The target is NADH dehydrogenase [ubiquinone] 1 alpha subcomplex assembly factor 3 from Micromonas, or possibly one domain of it. Its site spans strands, helices and loops, mixing hydrophobic side chains with charged ones.

Target sequence: MGAGGSSVIDTYTERGFVVGGVEHRGSVFLYQDMTLLWKVKDIAEVTQASLTAAHALRPPPDLLIVGCGARIGALPRETAEFFRDGETAVEVLDTPNAVATYNILVQEGRSVAAAMILPRTEG

The binder is a 118-residue nanobody with this starting sequence: EVQLQESGGGLVQAGGSLRLSCAASGSISSYSMIGWYRQAPGKQREVVAVILRRGSTGYVDSVKGRFTISRDNAKNTVYLQMNSLKPEDTAVYYCNVENWRVPGYSEWGKGTLVTVSS

Computed backbone of the complex, before any changes:
């Protein structure tokens, strides 16, 4: 398991994500074997600061997949521009597709991190 | 600004093959990920296959072994070769890239309809 044993997202509920058999309540940030609770509950709250962990990662991932909830949304412009010229590319998808894409890439052994917002937050 | 246009859909009998094309108005060589997605009637759009800049691919289980995503950077085109088609593959197919575009928003095209009859 060369540069990292990344865990897939086993499933998710309205309350959290199950990663490596362990339930994490709320939004999560994942890279390699690390899973962190993430305080972001809506895509509009995503900033450079809220993604500080992604910026500090060693080695930096090639791709960060952002699951933006049940509905398609976009990163705030300043946040998107911050990552545009960096070492890590960003893709934003609704959370069901973000989970599927992240798992596909992890299973292929790719350098990918995830920042996932729950898809059925009460609005 | 790069625009994407899907083509190659049509009506085909089960067991048949189609090749979808995603033509870009500009260079696609710098995109970190390009994907094919599909939306069946009454369902949400879902990822089918992705291809990374260095050529690595990924597929959802329902199409693995039957579909092949590829890219031709010289022609600025991404392909989805669909073999052994089944009626459950019937959907509108879309290609998309978005990670370099502000602000992470993607604009979906019209897609290309694939209908698989038994």
């Amino acid at each position: 398991m060369g540069a990292g044993g990344s865990s897939v997202i086993d499933t998710y509920t309205e309350r959290g994500f199950v990663v490596g058999g362990v339930e994490h309540r709320g939004s999560v940030f994942l890279y390699q074997d690390m899973t962190l609770l993430w305080k972001v509950k809506d895509i509009a709250e995503v900033t450079q600061a809220s993604l500080t962990a992604a910026h500090a990662l060693r080695p930096p991932p090639d791709l960060l997949i952002v699951g933006c909830g049940a509905r398609i949304g976009a990163l705030p412009r300043e946040t998107a521009e911050f990552f545009r010229d960096g070492e890590t590319a960003v893709e934003v998808l609704d959370t069901p597709n973000a989970v599927a894409t992240y798992n596909i890439l992890v299973q292929e052994g790719r350098s990918v991190a995830a920042a996932m917002i729950l898809p059925r937050t009460e609005g | 600004e790069v625009q994407l246009q899907e083509s190659g859909g049509g009506l085909v009998q089960a067991g048949g093959s189609l090749r979808l094309s995603c033509a870009a108005s500009g260079s696609i060589s710098s995109y970190s990920m390009i994907g094919w997605y599909r939306q069946a009637p009454g369902k949400q759009r879902e990822v089918v296959a992705v291809i990374l800049r260095r050529g690595s691919t990924g597929y959802v289980d329902s199409v693995k072994g039957r579909f092949t995503i590829s890219r031709d950077n010289a022609k600025n085109t991404v392909y989805l070769q669909m073999n052994s088609l089944k009626p459950e593959d019937t959907a509108v197919y879309y290609c998309n890239v978005e990670n370099w575009r502000v602000p992470g928003y993607s604009e979906w095209g019209k897609g290309t309809l694939v209908t698989v009859s038994s």

Both chains are numbered sequentially, without an antibody numbering scheme. Every structure and effect described here is computed rather than measured.

At the start, the binder's Met33 in CDR1 rests against target Glu91 and Thr101. In CDR2, Leu52 meets target Leu105 and Arg110, and Ser56 hydrogen-bonds to that arginine. Framework Tyr37 lies on target Leu93, while framework Arg45 and Val47 make backbone hydrogen bonds to target Asn97. In CDR3, Pro103 contacts target Ala74, and Glu98 sits near the like charge of target Glu91. Each mutant is built on, and compared with, the best design so far, called the working design.

Gly58→Ala + Glu98→Arg is expected to weaken the complex greatly. Binder Gly58 in CDR2 only grazes target Ile104 and Glu108, and an arginine at 98 could in principle pair with target Glu91. Yet the mutant has no reliable pose, so no new contacts can be examined, and the starting design stays.

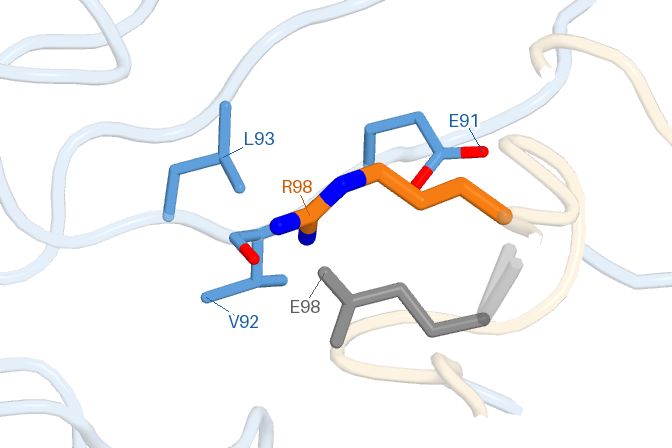
Glu98→Arg laid onto the earlier pose near target Glu91, Val92 and Leu93, with the old side chain gray, the new one orange and target residues blue. In every panel, a dashed line is a polar contact in that particular model; the text follows the consensus of the predictions, so the two can differ.

For Ser32→Thr + Gly58→Ala + Tyr59→Lys + Glu98→Asn, the predicted outcome is a gain of affinity. Thr32 in CDR1 settles against target Leu63 and Ala89, where serine only brushed Ala89. Ala58 closes onto target Ile104 and Glu108, while position 59 still skims Ile104. Asn98 hydrogen-bonds to the backbone of target Val92 and contacts Leu93 beside it. Trading charge repulsion for a hydrogen bond plausibly helps, though no replacement is isolated. All four are carried forward.

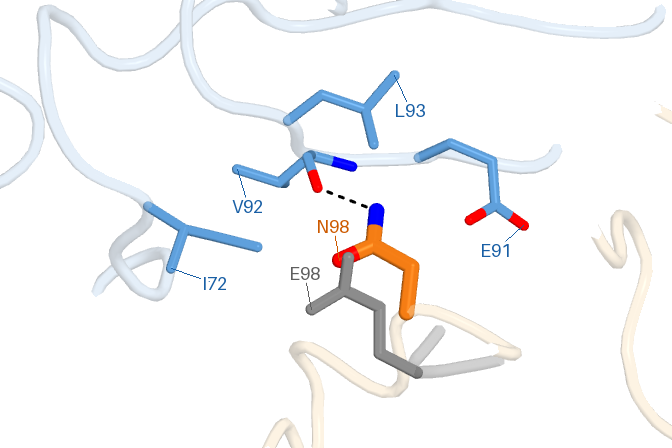
Glu98→Asn near target Ile72, Glu91, Val92 and Leu93, with the old binder laid onto the new pose.

Under Leu52→Val + Asn98→Arg, predicted affinity moves sharply downward. The mutant cannot be placed with confidence. The shorter valine may fall short of target Leu105, and arginine may be too long to reproduce the asparagine's bond to target Val92.

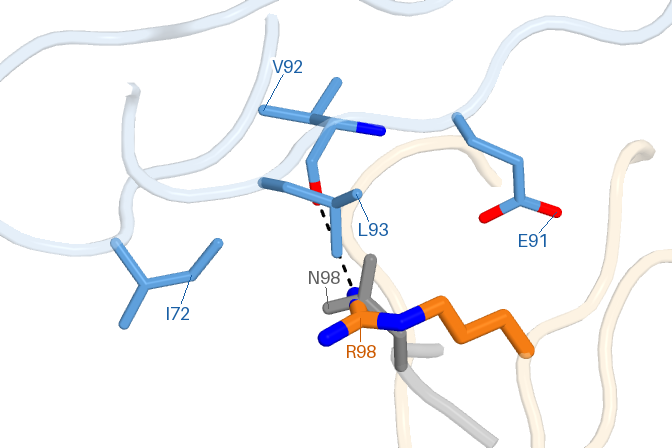
Asn98→Arg beside target Ile72, Glu91, Val92 and Leu93.

Thr32→Lys + Val50→Thr + Ser56→Gly + Thr57→Asn is modelled as a far poorer binder than the working design. No dependable pose emerges. Lysine brings a charge to the nonpolar patch of target Leu63 and Ala89, and glycine removes the side chain beside target Arg110. Either could be costly, while binder Val50 and Thr57 have only faint contacts to lose.

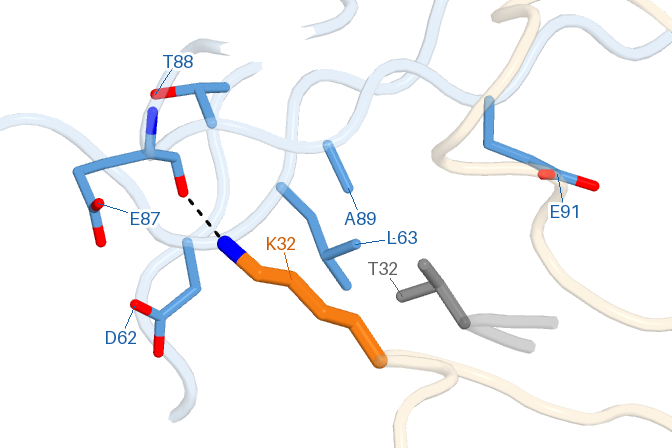
Thr32→Lys among target Asp62, Leu63, Glu87, Ala89 and Glu91.

With Met33→Ile + Ser56→Asp + Lys59→Met + Trp100→Thr, the direction of predicted binding is steeply downward. In the working design, Met33 lies across target Glu91 and Thr101, and Trp100 of CDR3 covers target Ala80. Shorter, branched side chains may fill neither space, but the mutant's pose is too uncertain to tell.

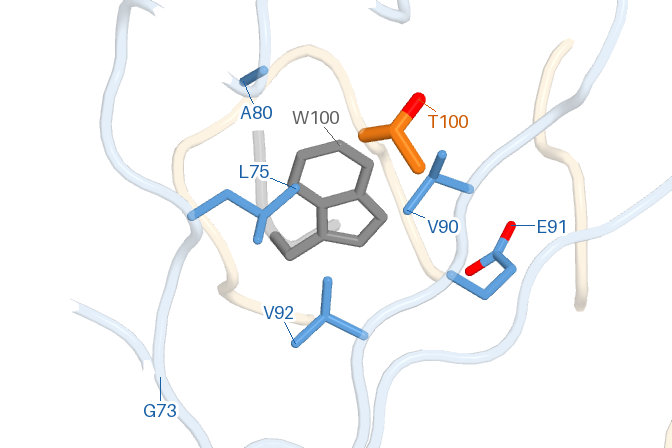
Trp100→Thr laid onto the earlier pose near target Leu75, Ala80 and Val92.

Met33→His + Ala58→Lys is expected to weaken the complex severely. No clear docking arrangement remains. Histidine puts a rigid, polar ring where flexible methionine fits against target Glu91 and Thr101. Lysine might attract target Glu108, but it may not fit where alanine's methyl group meets target Ile104.

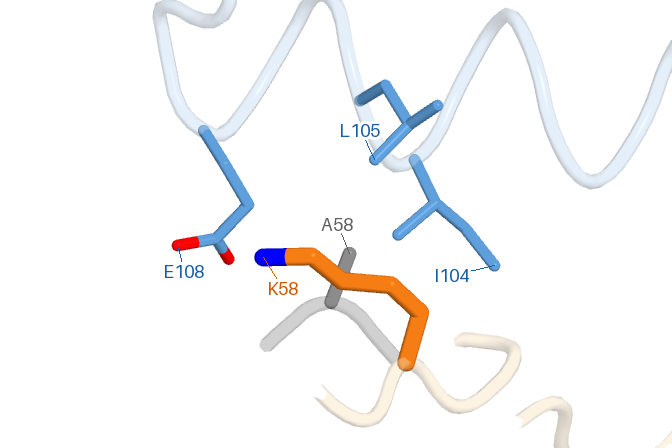
Ala58→Lys facing target Ile104, Leu105 and Glu108.

For Thr32→Glu + Met33→Phe + Ser56→Leu + Lys59→Arg, the prediction is a large loss of affinity. Glutamate brings a negative charge near target Glu91, phenylalanine adds bulk by target Thr101, and leucine removes a hydroxyl beside target Arg110. Without a trustworthy pose, each is only a possible cause.

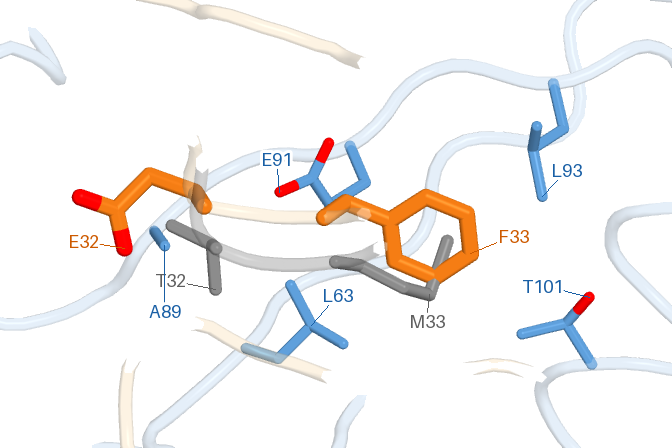
Thr32→Glu + Met33→Phe with target Leu63, Ala89, Glu91 and Thr101.

Under Thr32→Ile + Ser56→Asn + Ala58→Gly + Arg101→Lys, computed affinity drops a long way. Ile32 keeps target Ala89 but loses Leu63, Asn56 stays against target Arg110, and Gly58 loosens from target Ile104 and Glu108. Lys101 gains just a glancing contact with target Ala80 and Arg84. The whole binder also shifts, so Asn98 loses its bond to target Val92 and Trp100 leaves target Ala80. The cost may therefore extend beyond the replaced residues.

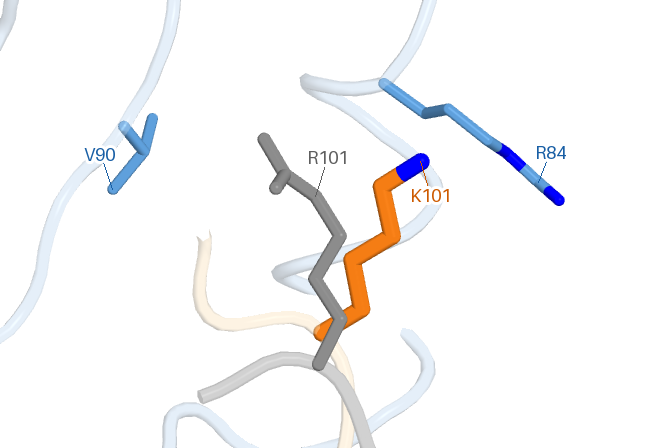
Arg101→Lys near target Arg84 and Val90.

Leu52→Asn + Lys59→Gln is predicted to bind much more weakly than the working design. Its placement is unresolved. Since Lys59 hardly reaches target Ile104, the likelier cause is a polar amide taking over the hydrophobic contact between binder Leu52 and target Leu105.

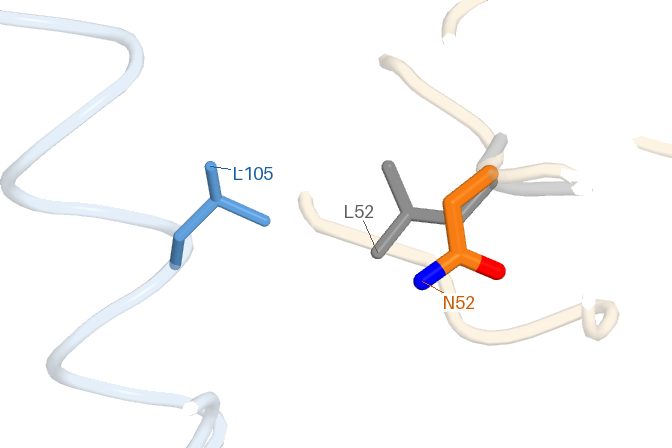
Leu52→Asn laid onto the earlier pose beside target Leu105.

With Leu52→Ile + Thr57→Arg + Ala58→Val + Arg101→Thr, modelled binding heads sharply downward. There is no reliable pose to inspect. Binder positions 57 and 101 have little contact to give up, whereas 52 and 58 sit against the target helix bearing Ile104 and Leu105. Isoleucine and valine both branch close to the backbone, which may spoil that fit.

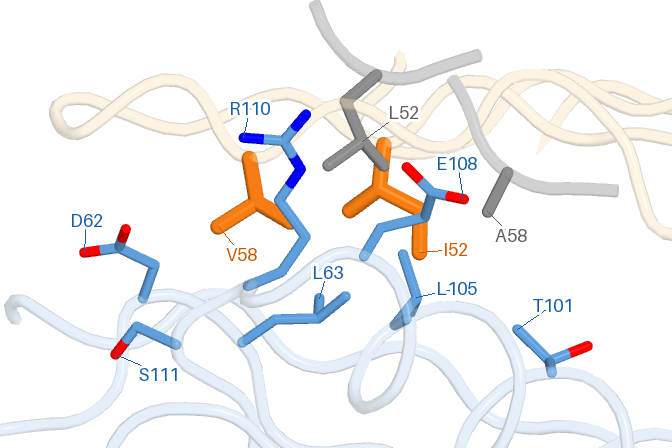
Leu52→Ile + Ala58→Val laid onto the earlier pose near target Thr101, Leu105, Glu108 and Arg110.

Leu52→Ile + Asn98→Met is expected to leave the complex far weaker. The binder finds no convincing position. Methionine lacks the amide that bonds to the backbone of target Val92, and isoleucine presents a different shape to target Leu105. Hydrophobic character alone appears insufficient at one or both sites.

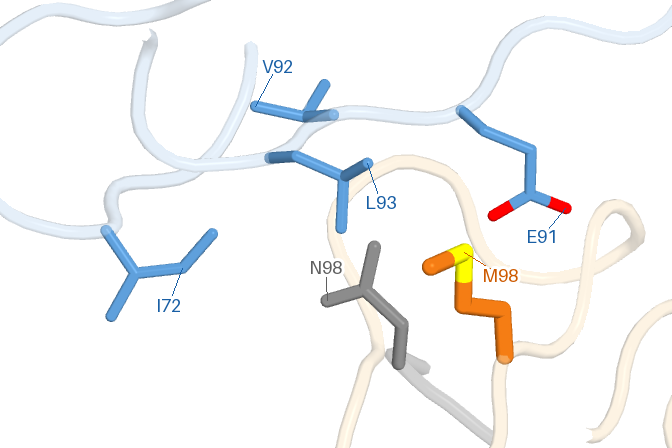
Asn98→Met with target Ile72, Glu91, Val92 and Leu93.

For Thr32→Val + Thr57→Gly, the predicted outcome is higher affinity. Locally, Val32 keeps target Ala89 but loses Leu63, and Gly57 brushes target Glu108 and Arg110 as threonine did. The gains lie elsewhere: Val50 meets target Leu105, Arg54 makes a backbone hydrogen bond to target Arg110, and Asn98 adds a hydrogen bond to target Glu91. Glycine's flexibility may let CDR2 settle more closely. Both replacements enter the working design.

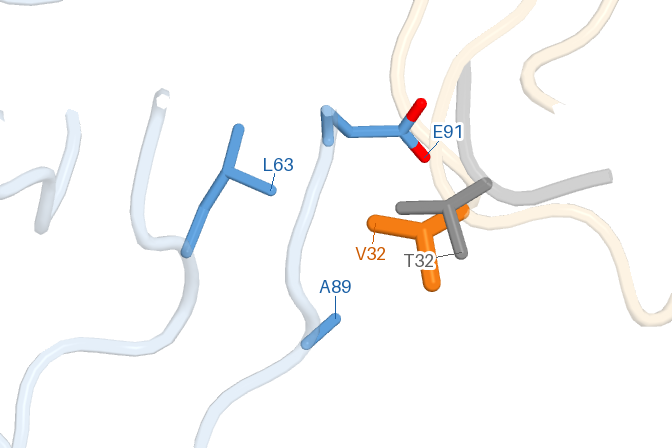
Thr32→Val beside target Leu63, Ala89 and Glu91.

Under Arg54→Ser + Lys59→Tyr, predicted affinity moves upward. Ser54 gives up the backbone bond to target Arg110, and the restored Tyr59 merely skims target Ile104, as lysine did. Val50 also eases off target Leu105, and Ala58 off target Glu108. These contacts do not explain the gain. The mutant becomes the working design.

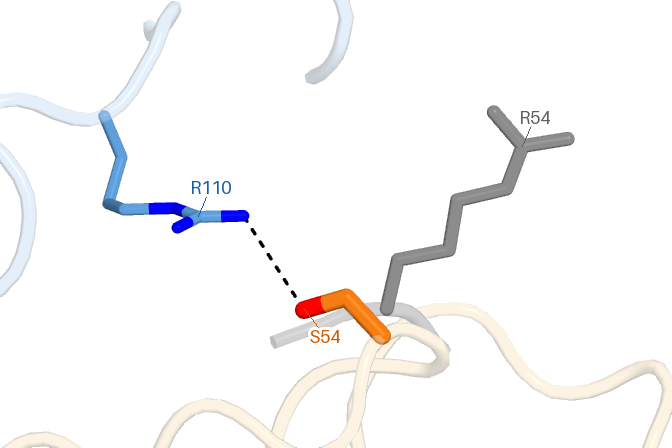
Arg54→Ser next to target Arg110.

Ser30→Gly + Val32→Ser is modelled as a better binder than the working design. Position 30 has no steady contact before or after, and Ser32 exchanges valine's packing against target Ala89 for light touches on target Leu63, Ala89 and Glu91. The contacts offer no clear reason, although CDR1 may adopt its bound shape more easily. Both replacements are kept.

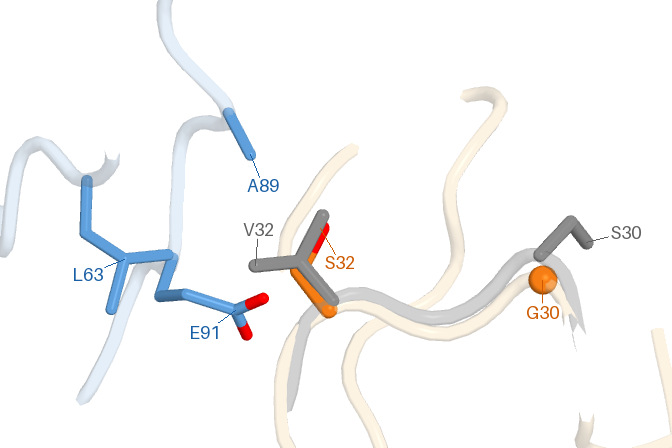
Ser30→Gly + Val32→Ser with target Leu63, Ala89 and Glu91.

With Asn98→Val + Arg101→Trp, the direction of computed binding is strongly downward. Val98 still touches target Glu91 but loses both the packing and the backbone hydrogen bond at target Val92. Trp101, like arginine, only grazes target Ala80 and Arg84. The missing bond is a plausible cause, though the tryptophan may share the blame.

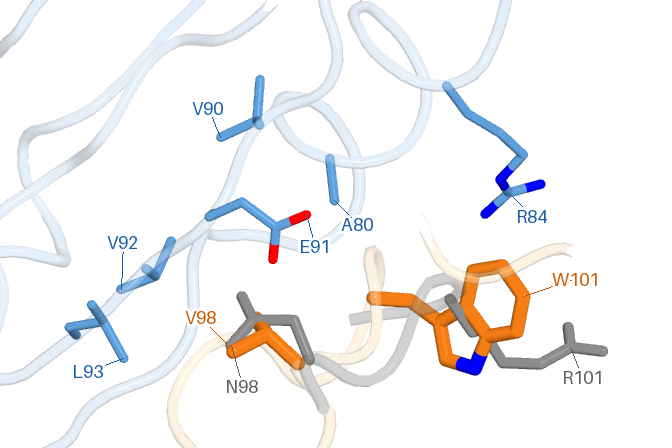
Asn98→Val + Arg101→Trp with target Ala80, Arg84, Glu91 and Val92.

Ser56→Gln + Gly57→Asn is expected to weaken the complex greatly. Both positions go from marginal contacts to engaging target Arg110, Gln56 by packing and Asn57 by a backbone hydrogen bond. Ser32 also bonds to target Glu91, and binder Val47 and Val50 reach target Ile104. However, both framework hydrogen bonds to target Asn97 disappear, and Leu52 leaves target Arg110. The lost contacts seem to be worth more than the new ones.

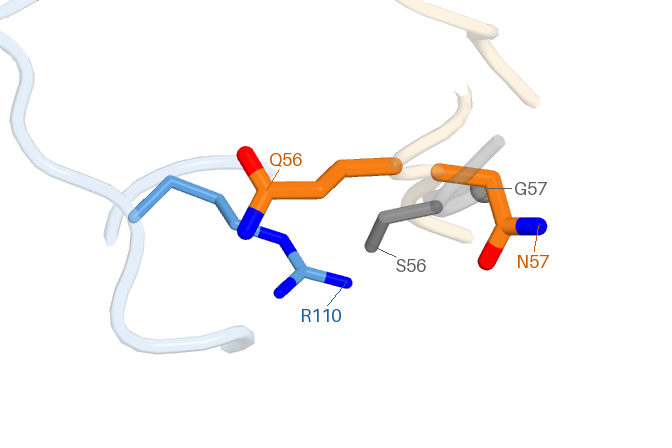
Ser56→Gln + Gly57→Asn beside target Arg110.

For Ser32→Leu + Arg101→Trp, the predicted outcome is a large loss of affinity. Leu32 firms up serine's light contacts with target Leu63 and Ala89, while Trp101 only brushes target Arg84. In CDR3, Asn98 gains a bond to target Glu91 and Trp100 reaches target Val92, but Pro103 leaves target Leu75. This hardly accounts for so large a loss. Both mutants carrying Trp101 fare badly, which casts suspicion on it without isolating it.

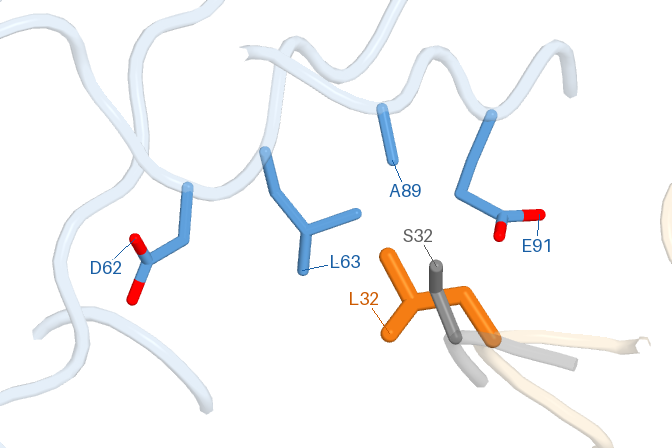
Ser32→Leu near target Asp62, Leu63, Ala89 and Glu91.

Under Ser54→Arg + Tyr59→Arg, predicted affinity stays about the same. Arg54 recovers the backbone bond to target Arg110, where serine has no steady contact, and position 59 still skims target Ile104. Ser56 adds a backbone bond to target Arg110, and Val50 meets target Thr101 and Leu105. The extra contacts bring no evident benefit, so the working design is unchanged.

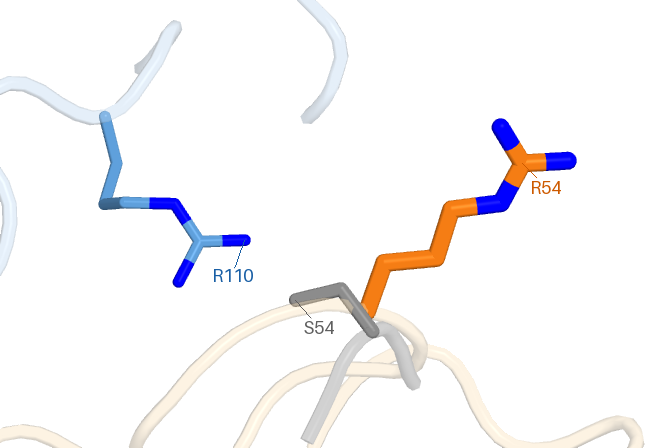
Ser54→Arg next to target Arg110.

The best design overall carries Ser30→Gly + Arg54→Ser + Thr57→Gly + Gly58→Ala + Glu98→Asn, with Ser32 and Tyr59 back as they began. It has a confidently modelled interface and is predicted to bind far better than the starting nanobody.

Its sequence is: EVQLQESGGGLVQAGGSLRLSCAASGSISGYSMIGWYRQAPGKQREVVAVILRSGSGAYVDSVKGRFTISRDNAKNTVYLQMNSLKPEDTAVYYCNVNNWRVPGYSEWGKGTLVTVSS

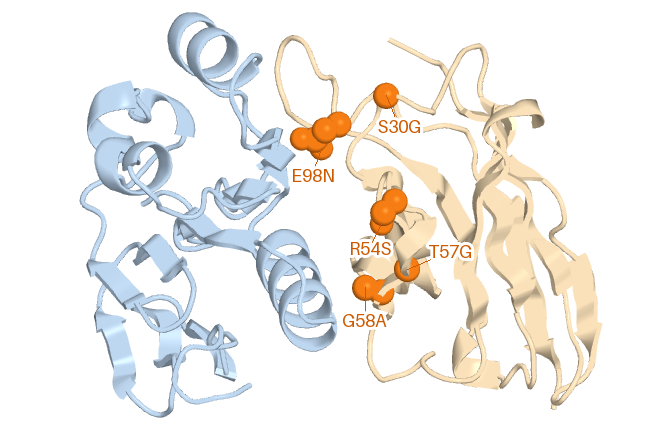
The final complex, with the target pale blue, the binder pale orange and side chains that differ from the start as orange spheres.

The predictions favor a binder with a compact, neutral amide at 98, able to hydrogen-bond to the backbone of target Val92 without repelling target Glu91. They favor flexible methionine at 33 against target Glu91 and Thr101, leucine at 52 against target Leu105 and Arg110, and a small alanine at 58 against target Ile104. The framework holds target Asn97 through Tyr37 and the backbone bonds of Arg45 and Val47. Rings in CDR3 complete the interface: Trp100 lies on target Arg84, Pro103 on target Leu75 and Val92, and Tyr105 on target Ile72, Leu93 and Asp94, with hydrogen bonds to target Asp94 and Asn97.

Small residues suit binder positions 30, 32, 56 and 57, while 54 and 59 allow more variety. Because the replacements come in groups, these preferences are inferences. With that caution, the predictions argue against replacing Met33, Leu52, Ser56, Asn98 or Arg101, against charge or bulk at 32 and 58, and against gaining CDR2 contacts at the expense of the framework's bonds to target Asn97.